# A nanobody against a 4-oxalocrotonate tautomerase-like protein

The starting design is a nanobody that lies across the β-strands of a 4-oxalocrotonate tautomerase-like domain-containing protein from Pseudomonadota. All structures and binding outcomes here come from computation, and none has been measured.

Target: MPLYICNAKAGAVPENAKAKIAEDVTRIHCEVTDAPPTFVHVFHFADGPMPPLGDKQVMLYGQIRHGRTDDQKAEIVSQMQASVVEHTGLAPEAVHVFTTDTPASWVMEGGDILPEPGEEDEWLERHNAKNHAKAK

Starting nanobody: QVQLAETGGGLVQPGGARTLSCAASESIESMALMGWYRQAPGKPRELVAEITDGGQTFYGDSLKGRFTISRDNAANTVNLQMNNLAPEDTALYYCNAFVIRGFRLSFYWGQGTQVTVSS

Computed backbone of the complex, before any changes:
Amino acid sequence: MPLYICNAKAGAVPENAKAKIAEDVTRIHCEVTDAPPTFVHVFHFADGPMPPLGDKQVMLYGQIRHGRTDDQKAEIVSQMQASVVEHTGLAPEAVHVFTTDTPASWVMEGGDILPEPGEEDEWLERHNAKNHAKAK
Amino acid sequence: QVQLAETGGGLVQPGGARTLSCAASESIESMALMGWYRQAPGKPRELVAEITDGGQTFYGDSLKGRFTISRDNAANTVNLQMNNLAPEDTALYYCNAFVIRGFRLSFYWGQGTQVTVSS
Repeated sequence: MPLYICNAKAGAVPENAKAKIAEDVTRIHCEVTDAPPTFVHVFHFADGPMPPLGDKQVMLYGQIRHGRTDDQKAEIVSQMQASVVEHTGLAPEAVHVFTTDTPASWVMEGGDILPEPGEEDEWLERHNAKNHAKAK
Repeated sequence: QVQLAETGGGLVQPGGARTLSCAASESIESMALMGWYRQAPGKPRELVAEITDGGQTFYGDSLKGRFTISRDNAANTVNLQMNNLAPEDTALYYCNAFVIRGFRLSFYWGQGTQVTVSS
């Protein structure tokens, strides 16, 4: 976690743009939140369900861990919109980006429930110790 | 199933104001996106405003500045304040909720509330 879904009308996101957007989404999320890239997931869909959005061609949304600040969320939305515009050539008005919160307790990564905000370092040490022990 | 109930419609004079309210049968804090759409006769349904669970707002291109969307978690409602109403704002206004659970997407619509701006 997080889980980002780029749901677009067919043809709005060219095949050659998909990997570039996924790389940018991963980088942006990690730079803004200090999260490790290992758990960032990005999926592209064509013609998935979306609300009637007028001229919107792309809806990119992230299910992100609860506890990110309003400034972090705004920065994620702004930078990810810019990435989609850059790689597709769409007008900014055609690209809709938002985030929604998911409680850490709802998500398991690598056999561990995700940490609450502020517990990341302790959690990561437990997680790495577990994985090191299993490798032996 | 989420049920949405709109209130606050009715007849209003040009230049007037009105607040629409959308009550949800489940906690609005669990809804990724809630919003207001409108449909005038013979036209497609269009976005008016929407708000995320974190409070980020989006508005239809021609409506920004006159309309304000807000969440009231205590009342469990999403509200649309409409100011300086004009005859072109006459429409059936629908509340919508967008619920995301992993890869599952669900949309819920209210029955709509009519706003009529008399010329």

Numbering is sequential along each chain, not by an antibody scheme. The target's Phe98 is surrounded by binder Leu33, Thr52, Phe58, Phe98 and Ile100. In CDR2, Glu50 and Asp53 hydrogen-bond to target His96 and Thr100, respectively. CDR3 reaches hydrophobic strand residues with Phe103, and joins the framework in covering the target's Pro49–Pro52 loop.

Each mutant is compared with the parent sequence, the best design up to that point. Its mutations are kept only if it outranks that parent.

## CDR3 and the polar contacts of CDR2

Phe103Leu/Leu105Gln is predicted to bind about as well as the parent sequence. Binder residue 103 loses its hold on target Leu3, Ile5, Phe43 and Phe45. Gln105 keeps the leucine's contacts with target Pro49 and Tyr61 and adds hydrogen bonds to Asn7 and Tyr61. The polar gain may offset the hydrophobic loss.

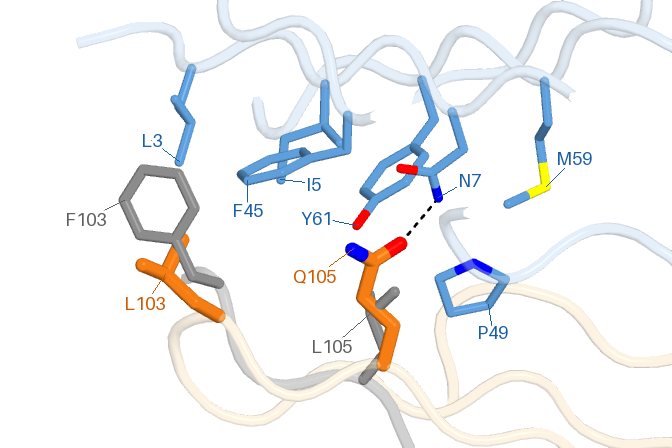
Binder Phe103Leu/Leu105Gln near target Leu3, Ile5, Asn7, Phe45 and Tyr61, with old side chains gray, new ones orange and target residues blue. Only one of the repeated predictions is pictured each time, with dashes for its possible hydrogen bonds; some don't hold up in repeat predictions, and the text doesn't count them.

Asp53Asn/Phe103Leu is inferior by the score. Asparagine removes a negative charge beside target Asp101 and still bonds to its backbone, but gives up the hydrogen bond to target Thr100. Leu103 reaches only Ile5 and Phe45 of the target's hydrophobic patch. Either loss could contribute.

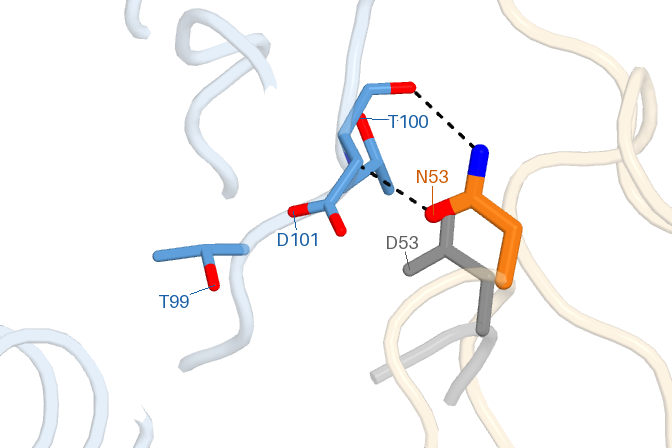
Binder Asp53Asn with target Thr99, Thr100 and Asp101.

Asp53Asn/Ile100Val is predicted to bind worse. The hydrogen bond to target Thr100 disappears again, while Val100 stays against target Tyr61 and Gln63 but falls short of Phe98. Any relief of charge repulsion is apparently too small to make the pair worthwhile.

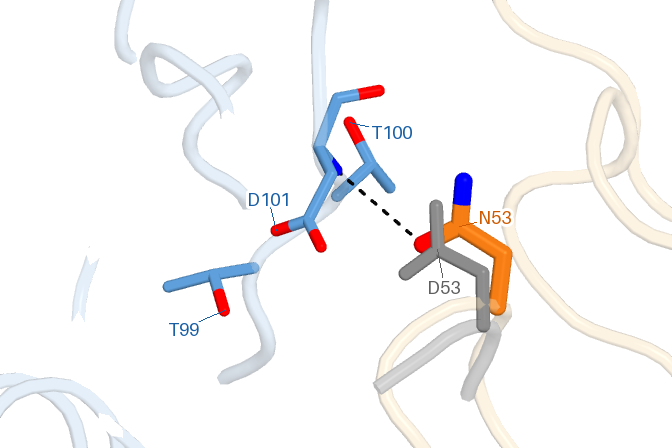
Binder Asp53Asn beside target Thr99, Thr100 and Asp101.

## The CDR loops against the target's strands

With Glu50Asp/Gly102Ser, predicted binding is far worse. The complex cannot be modelled reliably, so there are no new contacts to read. In the parent, Glu50 bonds to target His96 and the backbone of Gly102 to target Gln63. A shorter acid might not reach, or serine might disturb the loop.

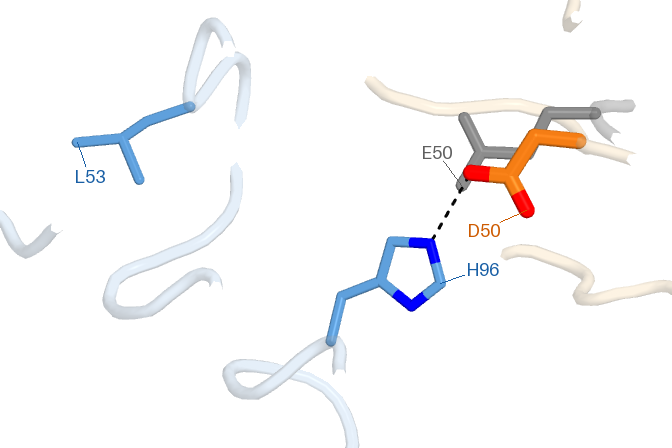
Binder Glu50Asp with target Leu53 and His96.

Thr52Ile/Gly55Asp is far inferior by the score, and its placement on the target is uncertain. Binder Thr52 originally rests against target Phe98, while Gly55 has no lasting contact. Crowding by isoleucine and strain from losing a CDR2 glycine are both possible, but neither can be confirmed.

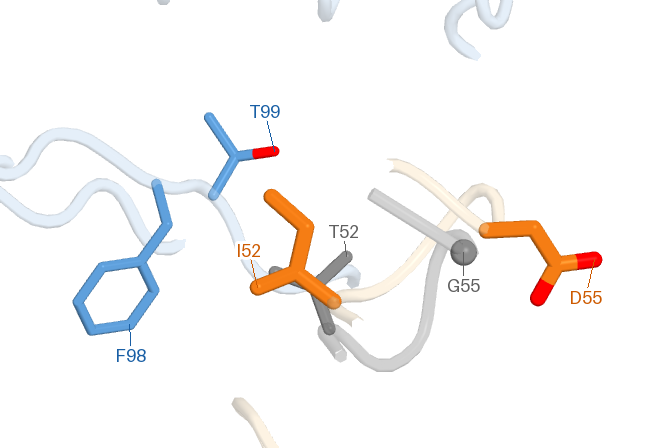
Binder Thr52Ile/Gly55Asp with target Phe98 and Thr99.

Phe58Met/Ile100Val is predicted to bind worse. The binder's Phe58 ring lies against target His96 and Phe98, whereas methionine only grazes His96. Binder residues 52 and 100 also lose touch with target Phe98. Withdrawing several neighbours from that ring at once is a plausible cost.

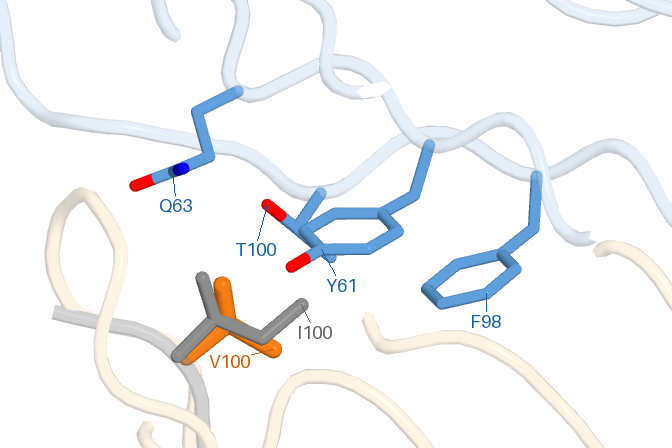
Binder Ile100Val with target Tyr61, Gln63, Phe98 and Thr100.

The score puts Ala32Tyr/Gly102Arg far below the parent sequence, with no dependable binding position. Both mutations put large side chains where small residues sit close to the target, Ala32 at its Thr100 and Gly102 at its Gln63. Crowding is a reasonable guess, though the source is unresolved.

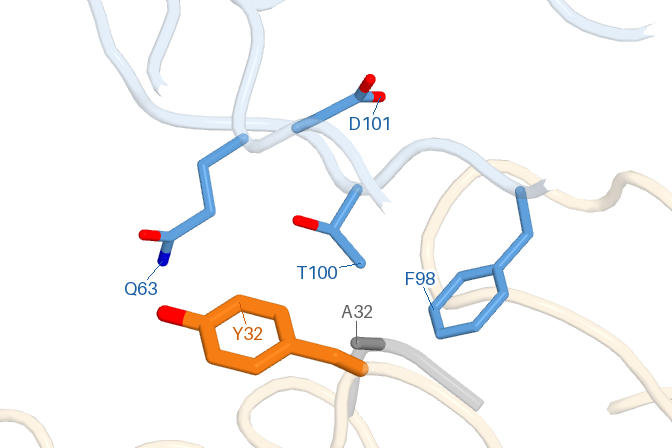
Binder Ala32Tyr with target Gln63, Phe98, Thr100 and Asp101.

## The target's helix and the surroundings of Phe98

Gln56Met/Leu105Gln is predicted to bind better and becomes the parent sequence. Where binder Gln56 only brushes the target, methionine lies along helix residues Lys73, Ala74 and Val77, whose nonpolar carbons suit its flexible side chain. Gln105 leaves target Pro49 but again bonds to Asn7 and Tyr61, supplying polar partners that leucine cannot. Both mutations may help, and their shares are unknown.

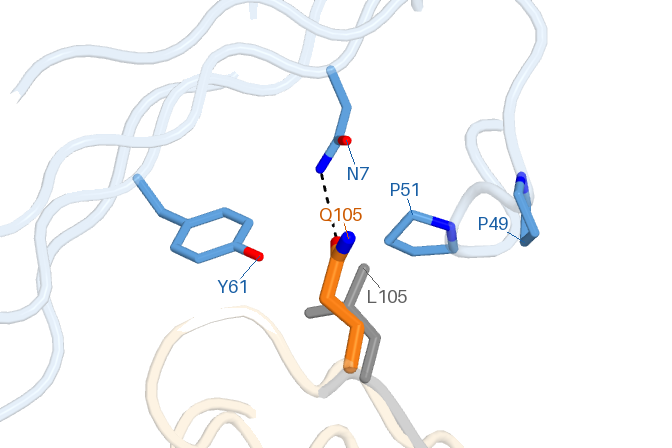
Binder Leu105Gln with target Asn7, Pro49, Pro51 and Tyr61.

Against this new parent, Leu33Ile/Arg101His is inferior by the score. Ile33 still meets target Phe98, and His101 is as marginal at target Gln63 as arginine is, so the direct contacts explain little. Elsewhere, contacts with the target's proline-rich loop shift, binder Asp53 loses its bond to target Thr100, and Met56 leaves target Ala74.

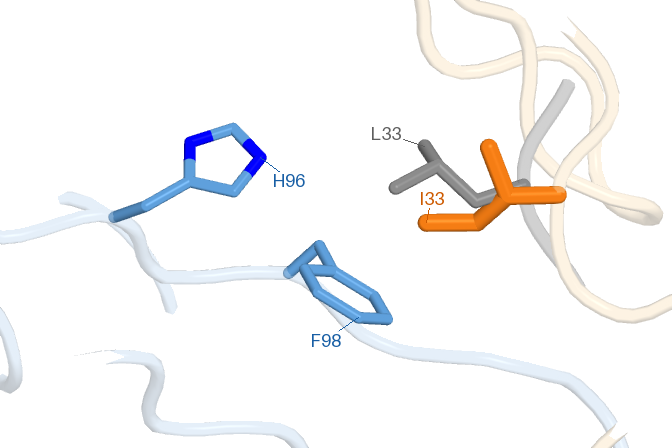
Binder Leu33Ile with target His96 and Phe98.

Gly54Ser/Phe58Tyr is predicted to bind far worse. Ser54 gains a hydrogen bond to target Lys73, and Tyr58 adds target Val77 to the ring's existing partners. However, three other CDR2 contacts go: Thr52 with target Phe98, Asp53's bond to target Thr100, and Met56 with target Val77. The new contacts may come at the price of shifting the loop.

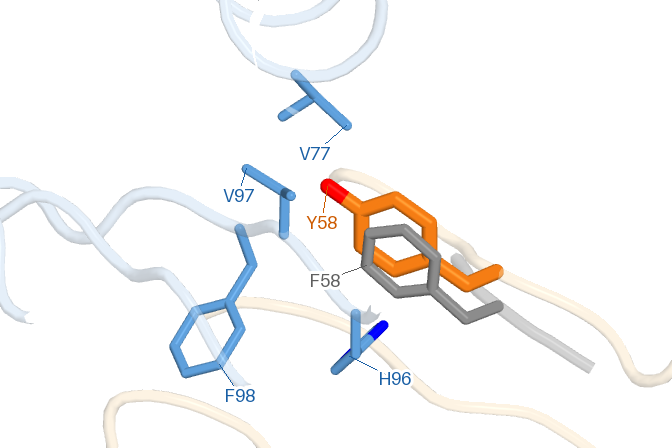
Binder Phe58Tyr with target Val77, His96, Val97 and Phe98.

Predicted binding is worse for Met56Leu/Arg101His. Leucine only skims target Val77, where methionine spans three helix residues, and His101 remains at the fringe of target Gln63. Methionine's unbranched reach may matter more than hydrophobicity alone, although Arg101His, now present in two inferior mutants, could also be responsible.

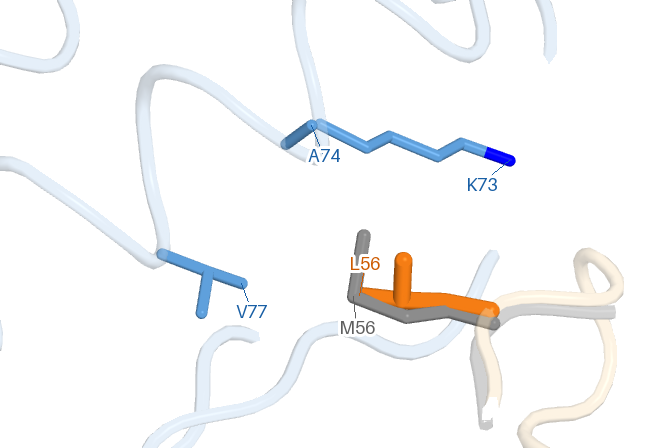
Binder Met56Leu with target Lys73, Ala74 and Val77.

Glu50Tyr/Thr52Ser is inferior by the score. Tyr50 preserves a hydrogen bond to target His96 and adds contact with target Leu53. Ser52, lacking threonine's methyl group, no longer touches target Phe98. Binder Gln105 also loses its bond to target Asn7, and together these losses may outweigh the gain.

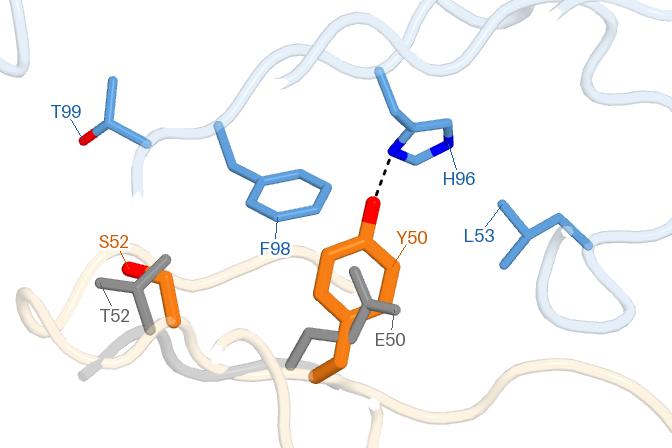
Binder Glu50Tyr/Thr52Ser with target Leu53, His96, Phe98 and Thr99.

## CDR3 around the target's Tyr61 and Gln63

Ser30Asp/Ile100Ala is predicted to bind better and takes over as the parent sequence. The contacts do not explain why. Binder residue 30 has no lasting target contact before or after, and Ala100 keeps only target Tyr61, giving up Gln63 and Phe98. A large side chain is evidently not required here, which cautions against blaming Val100's smaller size for the earlier results.

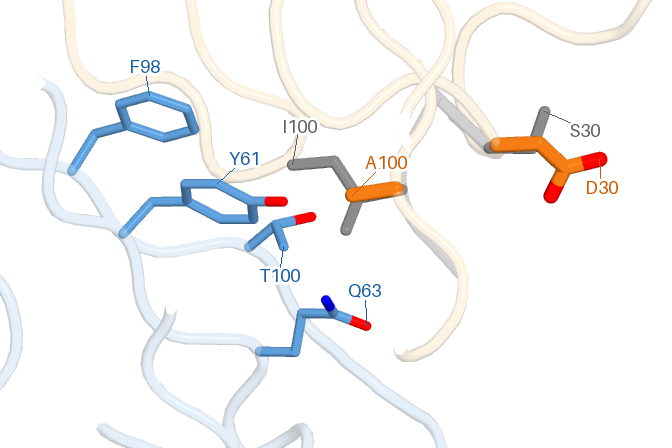
Binder Ser30Asp/Ile100Ala with target Tyr61, Gln63, Phe98 and Thr100.

On this background, Asp53Asn/Phe103Leu is level with the parent by the score and is not kept. Asn53 again lacks the bond to target Thr100, but Leu103 now touches target Leu3, Ile5, Phe43 and Phe45. That fuller coverage may explain why a pair that was inferior on the starting design is tolerated here.

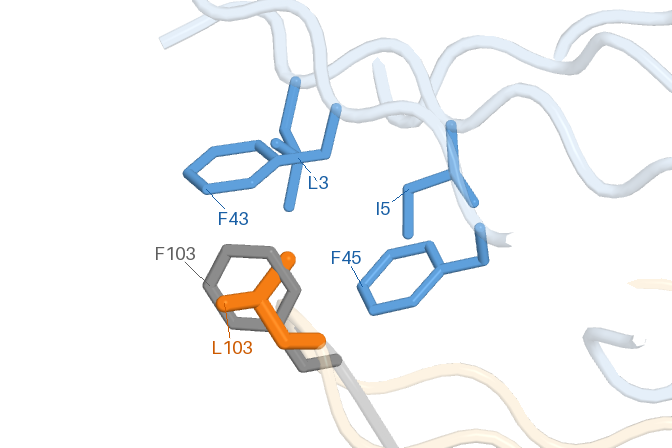
Binder Phe103Leu with target Leu3, Ile5, Phe43 and Phe45.

Glu50Asn/Gly102Tyr is predicted to bind worse. Asn50 still bonds to target His96, though without the glutamate's additional packing. Tyr102 keeps the backbone bond to target Gln63 and reaches Met1, Leu3 and Val107, so a large residue can fit here. However, binder Phe98 leaves target Met59, Ala100 leaves target Tyr61, and Gln105 loses its bond to target Asn7, suggesting that CDR3 is displaced.

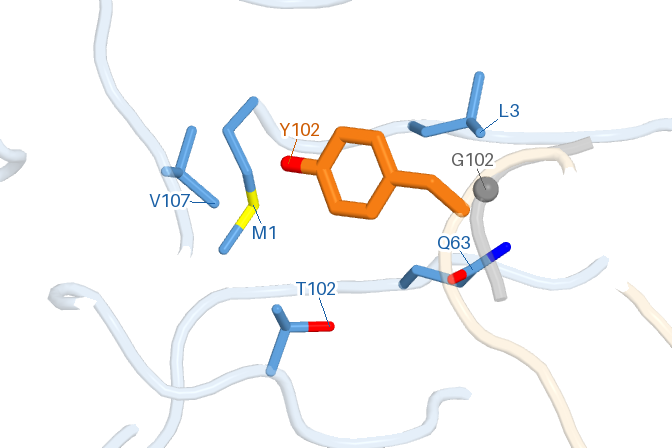
Binder Gly102Tyr with target Met1, Leu3, Gln63, Thr102 and Val107.

## What the target wants from a binder

The best design carries Ser30Asp/Gln56Met/Ile100Ala/Leu105Gln. It is predicted to bind far better than the starting design, and its interface is modelled with confidence.

Final nanobody: QVQLAETGGGLVQPGGARTLSCAASESIEDMALMGWYRQAPGKPRELVAEITDGGMTFYGDSLKGRFTISRDNAANTVNLQMNNLAPEDTALYYCNAFVARGFRQSFYWGQGTQVTVSS

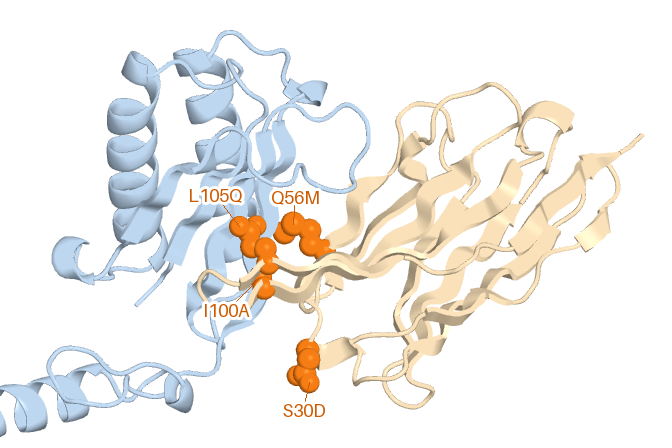
The whole final complex, with the target pale blue, the binder pale orange and side chains that differ from the start as orange spheres.

The predictions favor nonpolar cover for target Phe98, supplied by binder Leu33, Thr52, Phe58 and Phe98. They also favor a long, flexible hydrophobic side chain at binder position 56 against the helix, and a hydrophobic one at 103 against target Leu3, Phe43 and Phe45. Binder Phe107 and Trp109 cover the proline-rich loop, and alanine suffices at binder position 100.

The favored polar contacts are binder Glu50 with target His96, Asp53 with target Thr100, the Gly102 backbone with target Gln63, and Gln105 with target Asn7 and Tyr61. Neutralizing Asp53 brings no predicted gain in any pairing tried, despite the nearby acid.

Every mutation is tested in a pair, so advice on single positions is tentative. The predictions argue against replacing binder glycines 54, 55 and 102, adding bulk at 32, or pulling Thr52 and Phe58 away from target Phe98. They also discourage gaining a new contact at the expense of several existing ones.